Shaping a minibinder against a PemK/MazF family toxin

The binder covers a surface of the toxin made of one helix, neighbouring strands and several loops, where nonpolar side chains lie among polar and charged ones. The target belongs to the PemK/MazF family of type II toxin-antitoxin systems, and the binder is a helical protein of 86 residues.

Target sequence: MALKLQKGEVRRTWVPFNDQPSQAKFRPVVVLGWSKFGPGEDAVVLTVPITSFDGQAKPLNGDIELDWKACGLTKKSWARARRVWGVDPKIIDQHYCPGRITSSEMSLILLEIEAMF

Starting binder: MKKLKKIMRIIVRYAKYLYNDDDDDDDDDKIVSFFDYLFIEVIAGGNIGAIKEAIKELNKHRKKFEKTKKGRRFIKMLDEIEKVLQ

Here is the predicted structure of the unmutated complex.
Amino acid sequence: MALKLQKGEVRRTWVPFNDQPSQAKFRPVVVLGWSKFGPGEDAVVLTVPITSFDGQAKPLNGDIELDWKACGLTKKSWARARRVWGVDPKIIDQHYCPGRITSSEMSLILLEIEAMF
Amino acid sequence: MKKLKKIMRIIVRYAKYLYNDDDDDDDDDKIVSFFDYLFIEVIAGGNIGAIKEAIKELNKHRKKFEKTKKGRRFIKMLDEIEKVLQ
């Protein structure tokens, strides 16, 4: 059965480090969209990584605070909208989908992505 | 307002329309996929050339878009972007 993704789902995938792109960390992400169309035949999933509180609050400019309990996360979390990233759907964890973000949260993420331009 | 910013505003307005819609029928899946292609190409390319190439590819499929309300709105969005590109 092919993986079916819906917009706003919280999923988990490998996200490369900025400063060491040969290394990656398995992290929650918000799914923004998924395209199988275009001159390239390979599908791409557009994602935004989720950053969670680890004892010190360090949100970056443009981070969107999520209602983490409502979308099934286990601790205070932000969507890092300015780190929007395309991933191969094959590396998305098919078994991890604790919830979806709200349409209000999606709108805030989209506005932050717009602001990058 | 710079062309790229105007185009991104147009794209985000349509994204909000598509992503916040509760209805997930088959026609929506097709338009969402074509829209997501455009969105990804703009974000990955970040320049006018990438947008023009994406629109050329999408224009090959206009007859498919004419069949649904969401598709006809997608065509209007593409036309609006093309006006900014002129």

All structures and outcomes here come from computation, and none has been measured. Each mutant is built from the best design so far and compared with it. Mutations are always in the binder, and carry forward only where stated.

What happens with leucine in place of Asn20, a first-helix residue that grazes target Ser103? Prediction: The mutant comes out behind. Leucine sits more firmly against Ser103, but binder Tyr19 and Ser33 lose hydrogen bonds to the target. A nonpolar side chain may suit this polar spot poorly.

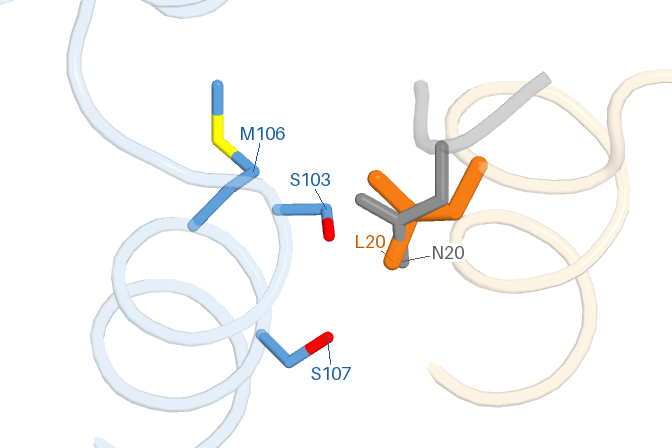
Leucine in place of Asn20 near target Ser103, Met106 and Ser107, with the old side chain gray, the new one orange and the target blue. Throughout, dashed lines are the polar contacts of just the one model drawn; the text goes by what most predictions agree on, which may be fewer bonds.

What about alanine in place of Phe34 and valine in place of Ile43, both in the second helix? Phe34 touches target Phe37, while Ile43 meets target Leu46, Val84 and Ile113. Prediction: Computed affinity decreases. Alanine still reaches Phe37, but valine keeps only Val84. A less well filled hydrophobic patch is a plausible cause, though neither mutation is tested alone.

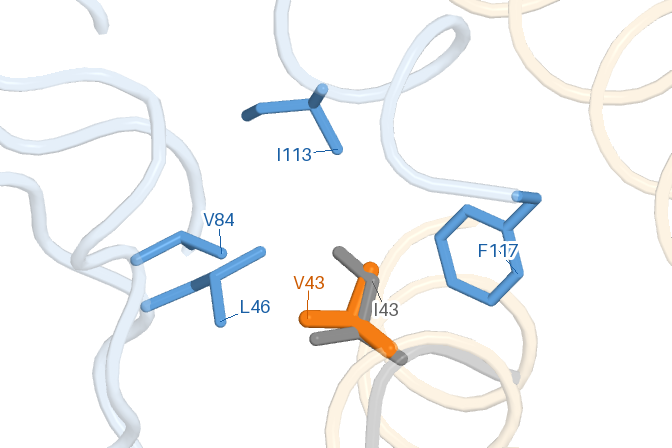
Valine in place of Ile43, with target Leu46, Val84 and Ile113.

How does the binder fare with lysine in place of Asp24 and leucine in place of Tyr37? Asp24, in a loop, has no lasting target contact; Tyr37 lies along target Phe37, Gly38 and Pro39. Prediction: Modelled binding is much weaker. Lysine finds no steady partner, leucine retains only Phe37, and binder Glu57 and Leu58 lose that same ring. The broad tyrosine may help seat this target loop, but the charge reversal could also matter.

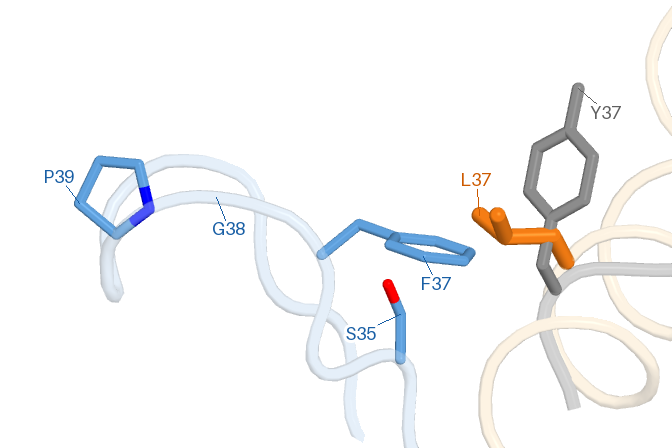
Leucine in place of Tyr37, with target Phe37, Gly38 and Pro39.

What if alanine in place of Phe34 is paired with threonine in place of Asp36? Phe34 touches target Phe37; Asp36, also in the second helix, meets target Gly33 and Trp34 and hydrogen-bonds to the Trp34 backbone. Prediction: Computed affinity increases, and both mutations enter the best design so far. Both positions keep their contacts, threonine adds target Ser35, and binder Asn20 gains a hydrogen bond to target Ser103. Threonine may help by bonding to the strand without burying a charge.

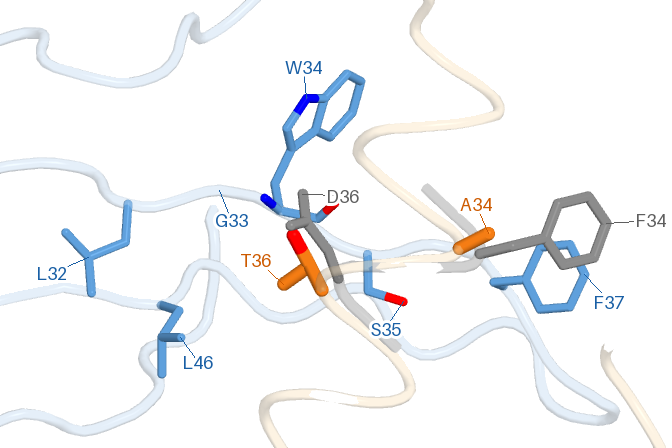
Threonine in place of Asp36 and alanine in place of Phe34, with target Gly33, Trp34, Ser35 and Phe37.

Is there room in the first helix for phenylalanine in place of Met8 and tryptophan in place of Lys16? Met8 rests against target Glu114 and Phe117, and Lys16 against target Leu111. Prediction: The mutant is far inferior by the score. Phenylalanine adds target Ile113 and tryptophan moves to target Ser107, but binder Leu4 and Val12 lose contacts and Arg9 loses its salt bridge to Glu114. The added bulk probably disturbs the fit between the helices.

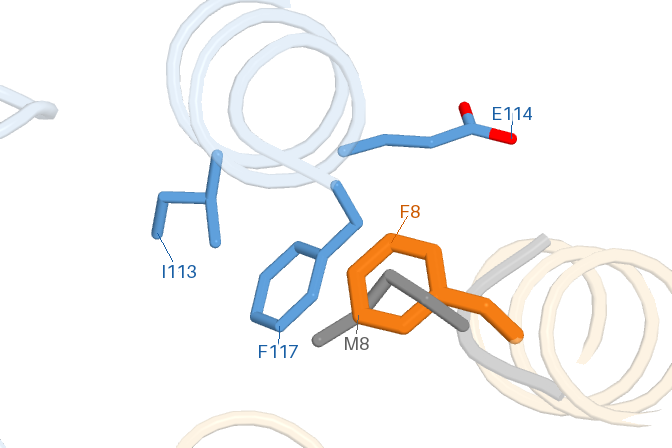
Phenylalanine in place of Met8, with target Ile113, Glu114 and Phe117.

What does glutamate do in place of Asp29, a second-helix residue touching target Trp34? Prediction: The score is essentially unchanged. Glutamate preserves the charge and only brushes target Trp34 and Lys36, suggesting that exact length matters little here.

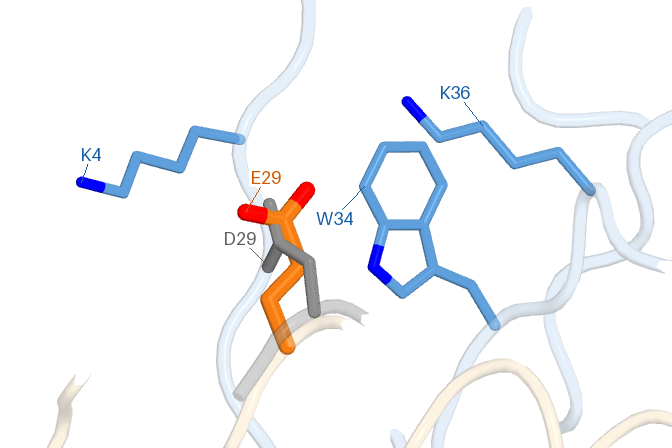
Glutamate in place of Asp29, with target Lys4, Trp34 and Lys36.

How about arginine in place of Tyr19? This first-helix tyrosine contacts target Lys7, Met106 and Leu110 and hydrogen-bonds to the backbone of target Leu32. Prediction: Modelled affinity decreases sharply. The binder shifts, and arginine meets target Ser103, Met106 and the Ile101 backbone, ending up close to target Arg100. Like charges and the loss of nonpolar contact probably both hurt.

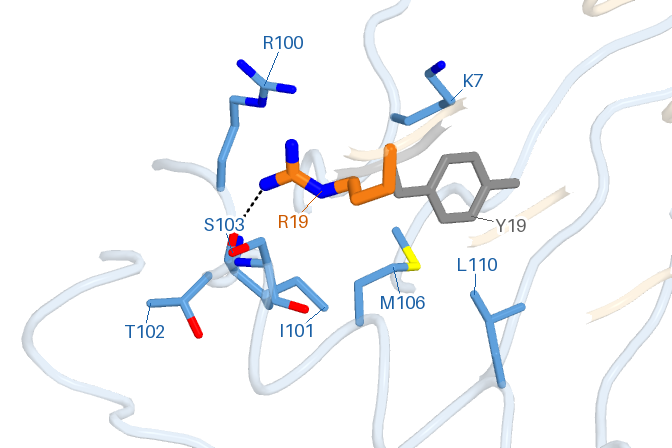
Arginine in place of Tyr19, with target Arg100, Ile101, Ser103 and Met106.

And methionine in place of Tyr19, with those same contacts at stake? Prediction: The mutation is predicted to be harmless. Methionine keeps target Lys7 and Met106, and the backbone of binder Leu18 gains a hydrogen bond to Lys7. An uncharged, largely nonpolar side chain seems sufficient, even without the hydroxyl.

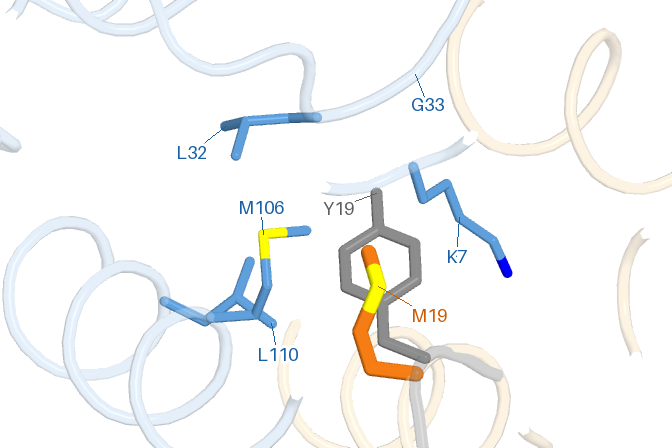
Methionine in place of Tyr19, with target Lys7, Met106 and Leu110.

What follows from methionine in place of Lys5 and valine in place of Asp29? Lys5, in the first helix, leans on target Phe117 and hydrogen-bonds to its backbone; Asp29 touches target Trp34. Prediction: The mutant falls far behind, and the model cannot place it reliably. Both mutations trade a charge for a nonpolar group, but without trustworthy contacts the cause remains open.

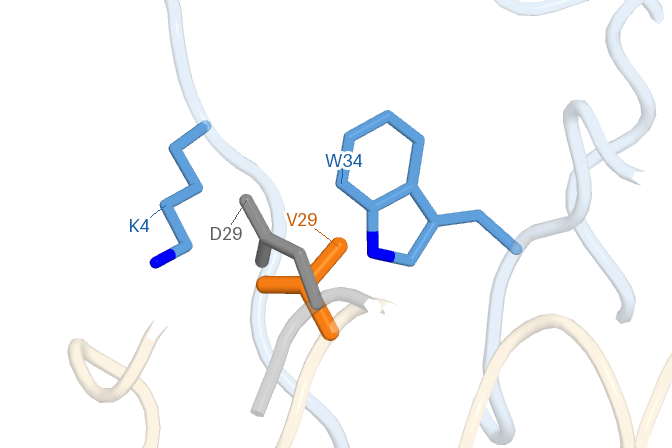
Valine in place of Asp29, overlaid on the earlier pose, with target Lys4 and Trp34.

What if aspartate returns in place of Thr36, which contacts target Gly33, Trp34 and Ser35 and bonds to the Trp34 backbone? Prediction: Computed binding is much weaker. Aspartate keeps the backbone bond and gains a salt bridge to target Lys7, yet fits less closely against Trp34. Stripping water from its charge may cost more than the bridge repays. Since Ala34 stays, this reversal points to threonine as the source of the earlier gain.

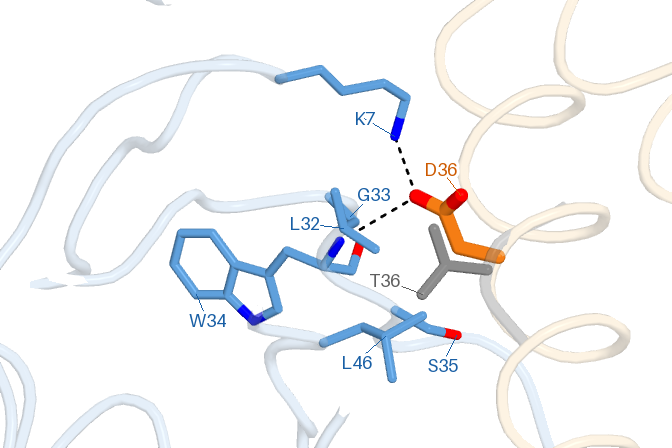
Aspartate in place of Thr36, with target Lys7, Gly33, Trp34 and Ser35.

What comes of lysine in place of Arg9 and glycine in place of Asp29? Arg9, in the first helix, forms a salt bridge with target Glu114, and Asp29 touches target Trp34. Prediction: Modelled affinity holds about level. Lysine only skims Glu114 and glycine has no steady partner, so neither original contact appears essential.

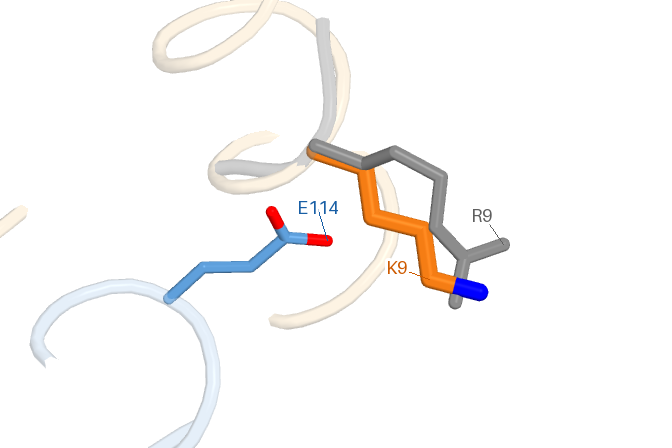
Lysine in place of Arg9, with target Glu114.

What is the effect of isoleucine in place of Leu58, a third-helix residue against target Phe37? Prediction: The mutation is predicted to be helpful and joins the best design so far. Isoleucine touches the same ring, while first-helix contacts rearrange, with binder Lys16 moving from target Leu111 to Leu110. The branching may adjust how the helices sit, but the contacts offer no clear explanation.

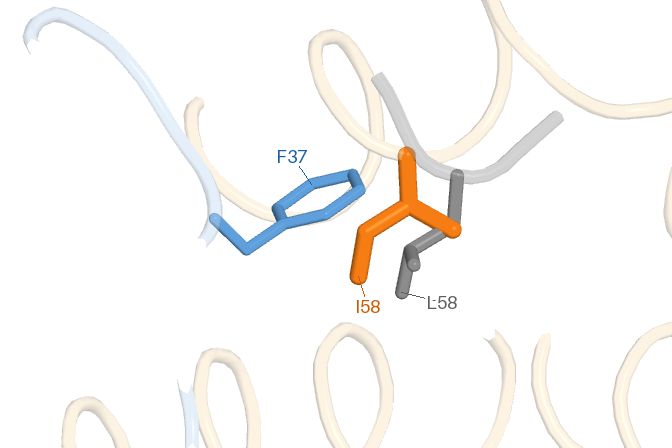
Isoleucine in place of Leu58, with target Phe37.

Next door, what about isoleucine in place of Glu57, which touches target Pro39? Prediction: The mutant is inferior by the score. Isoleucine reaches both Pro39 and target Phe37, so local contacts do not account for the decline. This position may prefer a polar group facing water.

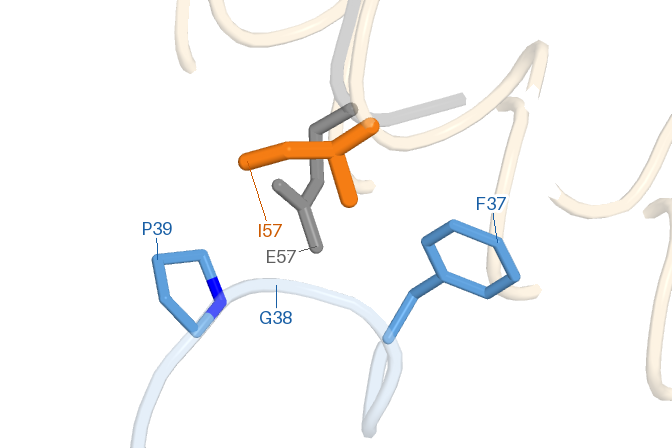
Isoleucine in place of Glu57, with target Phe37, Gly38 and Pro39.

How do lysine in place of Phe39 and arginine in place of Glu57 fare together? Phe39, in the second helix, nestles against target Leu46, Leu110 and Ile113; Glu57 touches target Pro39. Prediction: Computed affinity decreases steeply, and no dependable binding arrangement emerges. A charge in that hydrophobic patch is the likelier culprit, although the mutations are not separated.

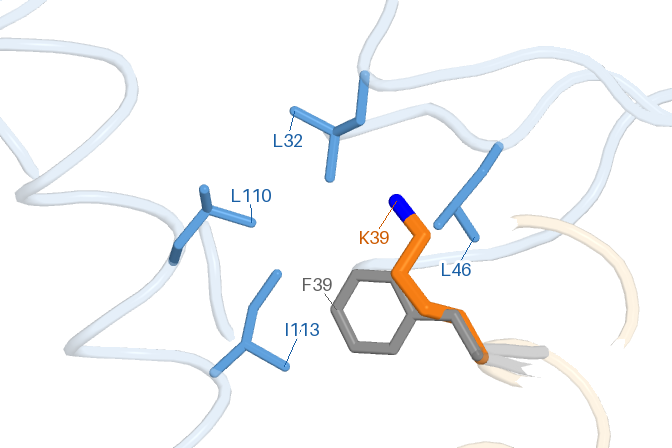
Lysine in place of Phe39, overlaid on the earlier pose, with target Leu46, Leu110 and Ile113.

What happens with arginine in place of Lys16 and isoleucine in place of Leu18? Lys16 lies against target Ser107 and Leu110, while the Leu18 backbone bonds to target Lys7. Prediction: The two designs are roughly tied. Arginine adds target Leu111 and the backbone bond survives, as might be expected when both mutations preserve the chemistry.

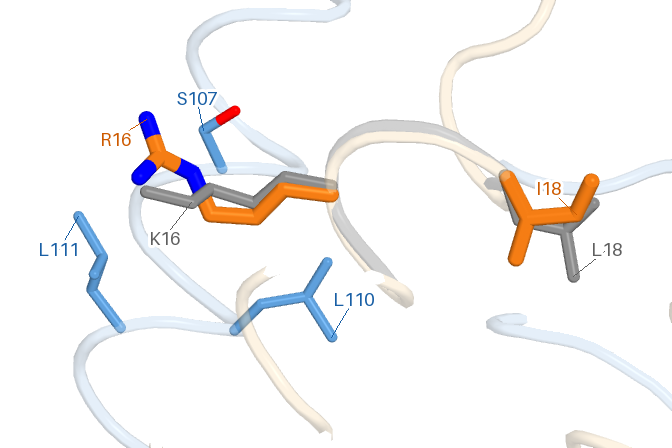
Arginine in place of Lys16 and isoleucine in place of Leu18, with target Ser107, Leu110 and Leu111.

What about phenylalanine in place of Thr36 and serine in place of Tyr37? Thr36 now meets target Trp34, Ser35 and Leu46, and Tyr37 covers target Phe37 and Gly38. Prediction: Modelled binding is weaker. Phenylalanine keeps Leu46 but turns toward target Leu32 and Gly33, while serine offers only a backbone bond to Ser35. Either crowding at the strand or uncovering the loop could be responsible.

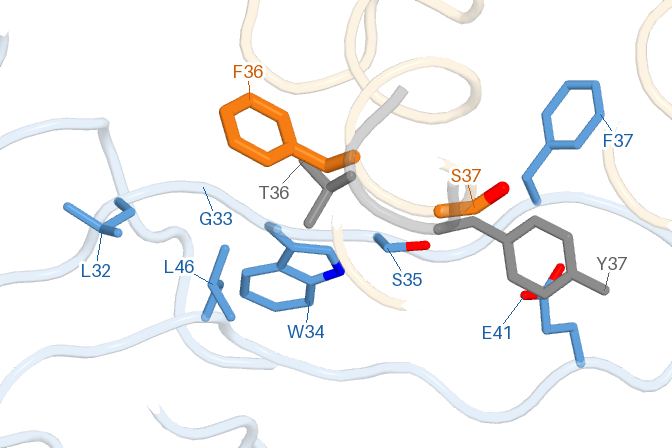
Phenylalanine in place of Thr36 and serine in place of Tyr37, with target Leu32, Gly33, Ser35, Phe37 and Leu46.

How does serine do in place of Asn20, which now contacts target Ser103 and Met106 and hydrogen-bonds to target Ser107? Prediction: The mutant comes out behind. Serine makes only glancing contact with Ser103. Taken with the leucine result, this suggests a need for both polarity and reach.

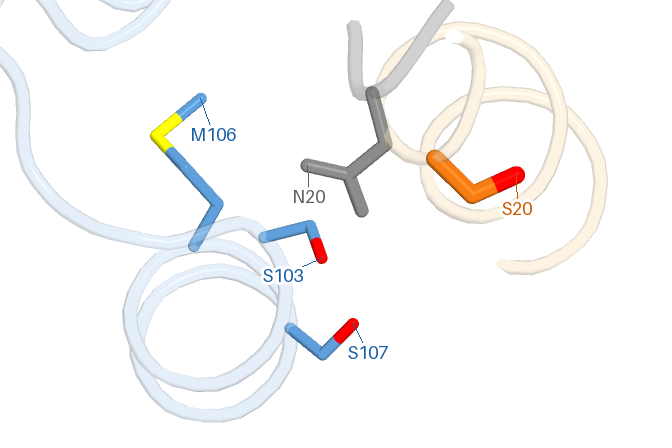
Serine in place of Asn20, with target Ser103, Met106 and Ser107.

What does tryptophan do in place of Val42, a second-helix residue just within reach of target Phe117? Prediction: The mutation is predicted to be very harmful. Tryptophan engages target Ile113 and Phe117, but binder Leu4, Arg9 and Lys16 lose contacts along the target helix. The large ring probably displaces the binder's first helix.

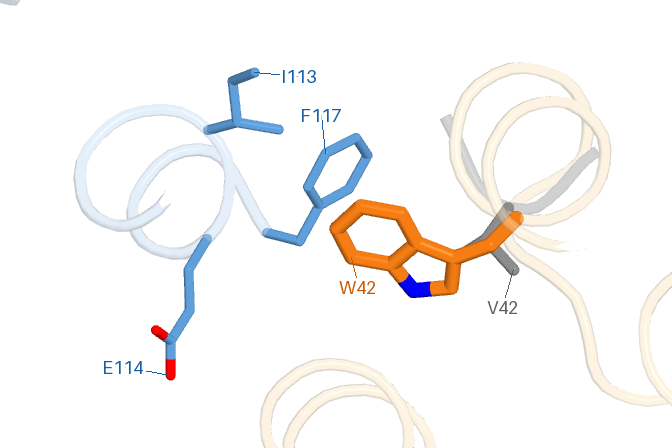
Tryptophan in place of Val42, with target Ile113, Glu114 and Phe117.

What about asparagine in place of Asp24, the loop residue that now brushes target Lys4 and Gln6? Prediction: Computed affinity hardly moves. Asparagine keeps a faint contact with Gln6, so this peripheral negative charge seems dispensable.

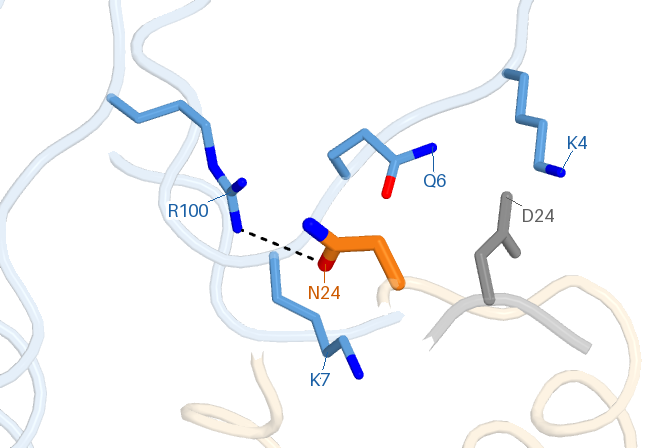
Asparagine in place of Asp24, with target Lys4 and Gln6.

The best design overall carries alanine in place of Phe34, threonine in place of Asp36 and isoleucine in place of Leu58. It comes out far ahead of the start in the prediction, with a confidently modelled interface.

Final binder: MKKLKKIMRIIVRYAKYLYNDDDDDDDDDKIVSAFTYLFIEVIAGGNIGAIKEAIKEINKHRKKFEKTKKGRRFIKMLDEIEKVLQ

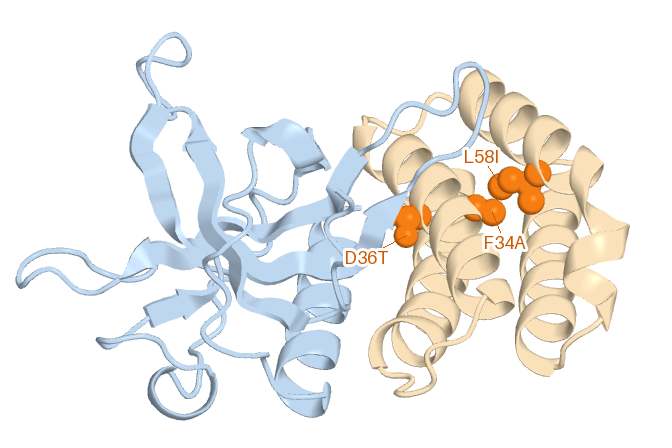
The final complex, with the target pale blue, the binder pale orange and the mutated side chains as orange spheres.

For this target, the predictions favor a hydrophobic centre, with binder Phe39 and Ile43 covering target Leu46 and Ile113 and Phe39 also reaching Leu110. At binder position 36 they favor small, uncharged threonine against the target strand. Target Phe37 is best served by binder Tyr37 and Ile58, with alanine sufficient at 34 and glutamate preferred to isoleucine at 57. Along the target helix, binder position 19 suits tyrosine or methionine, and position 20 suits asparagine beside the target's serines.

The predictions argue against charge at binder positions 19 and 36 and against a large ring at 42. Paired mutations also counsel caution over charge at 39, rings at 8 and 16, and smaller side chains at 37 and 43. Binder positions 9, 24 and 29 tolerate some change, but extra contacts at one position often fail to improve the design as a whole.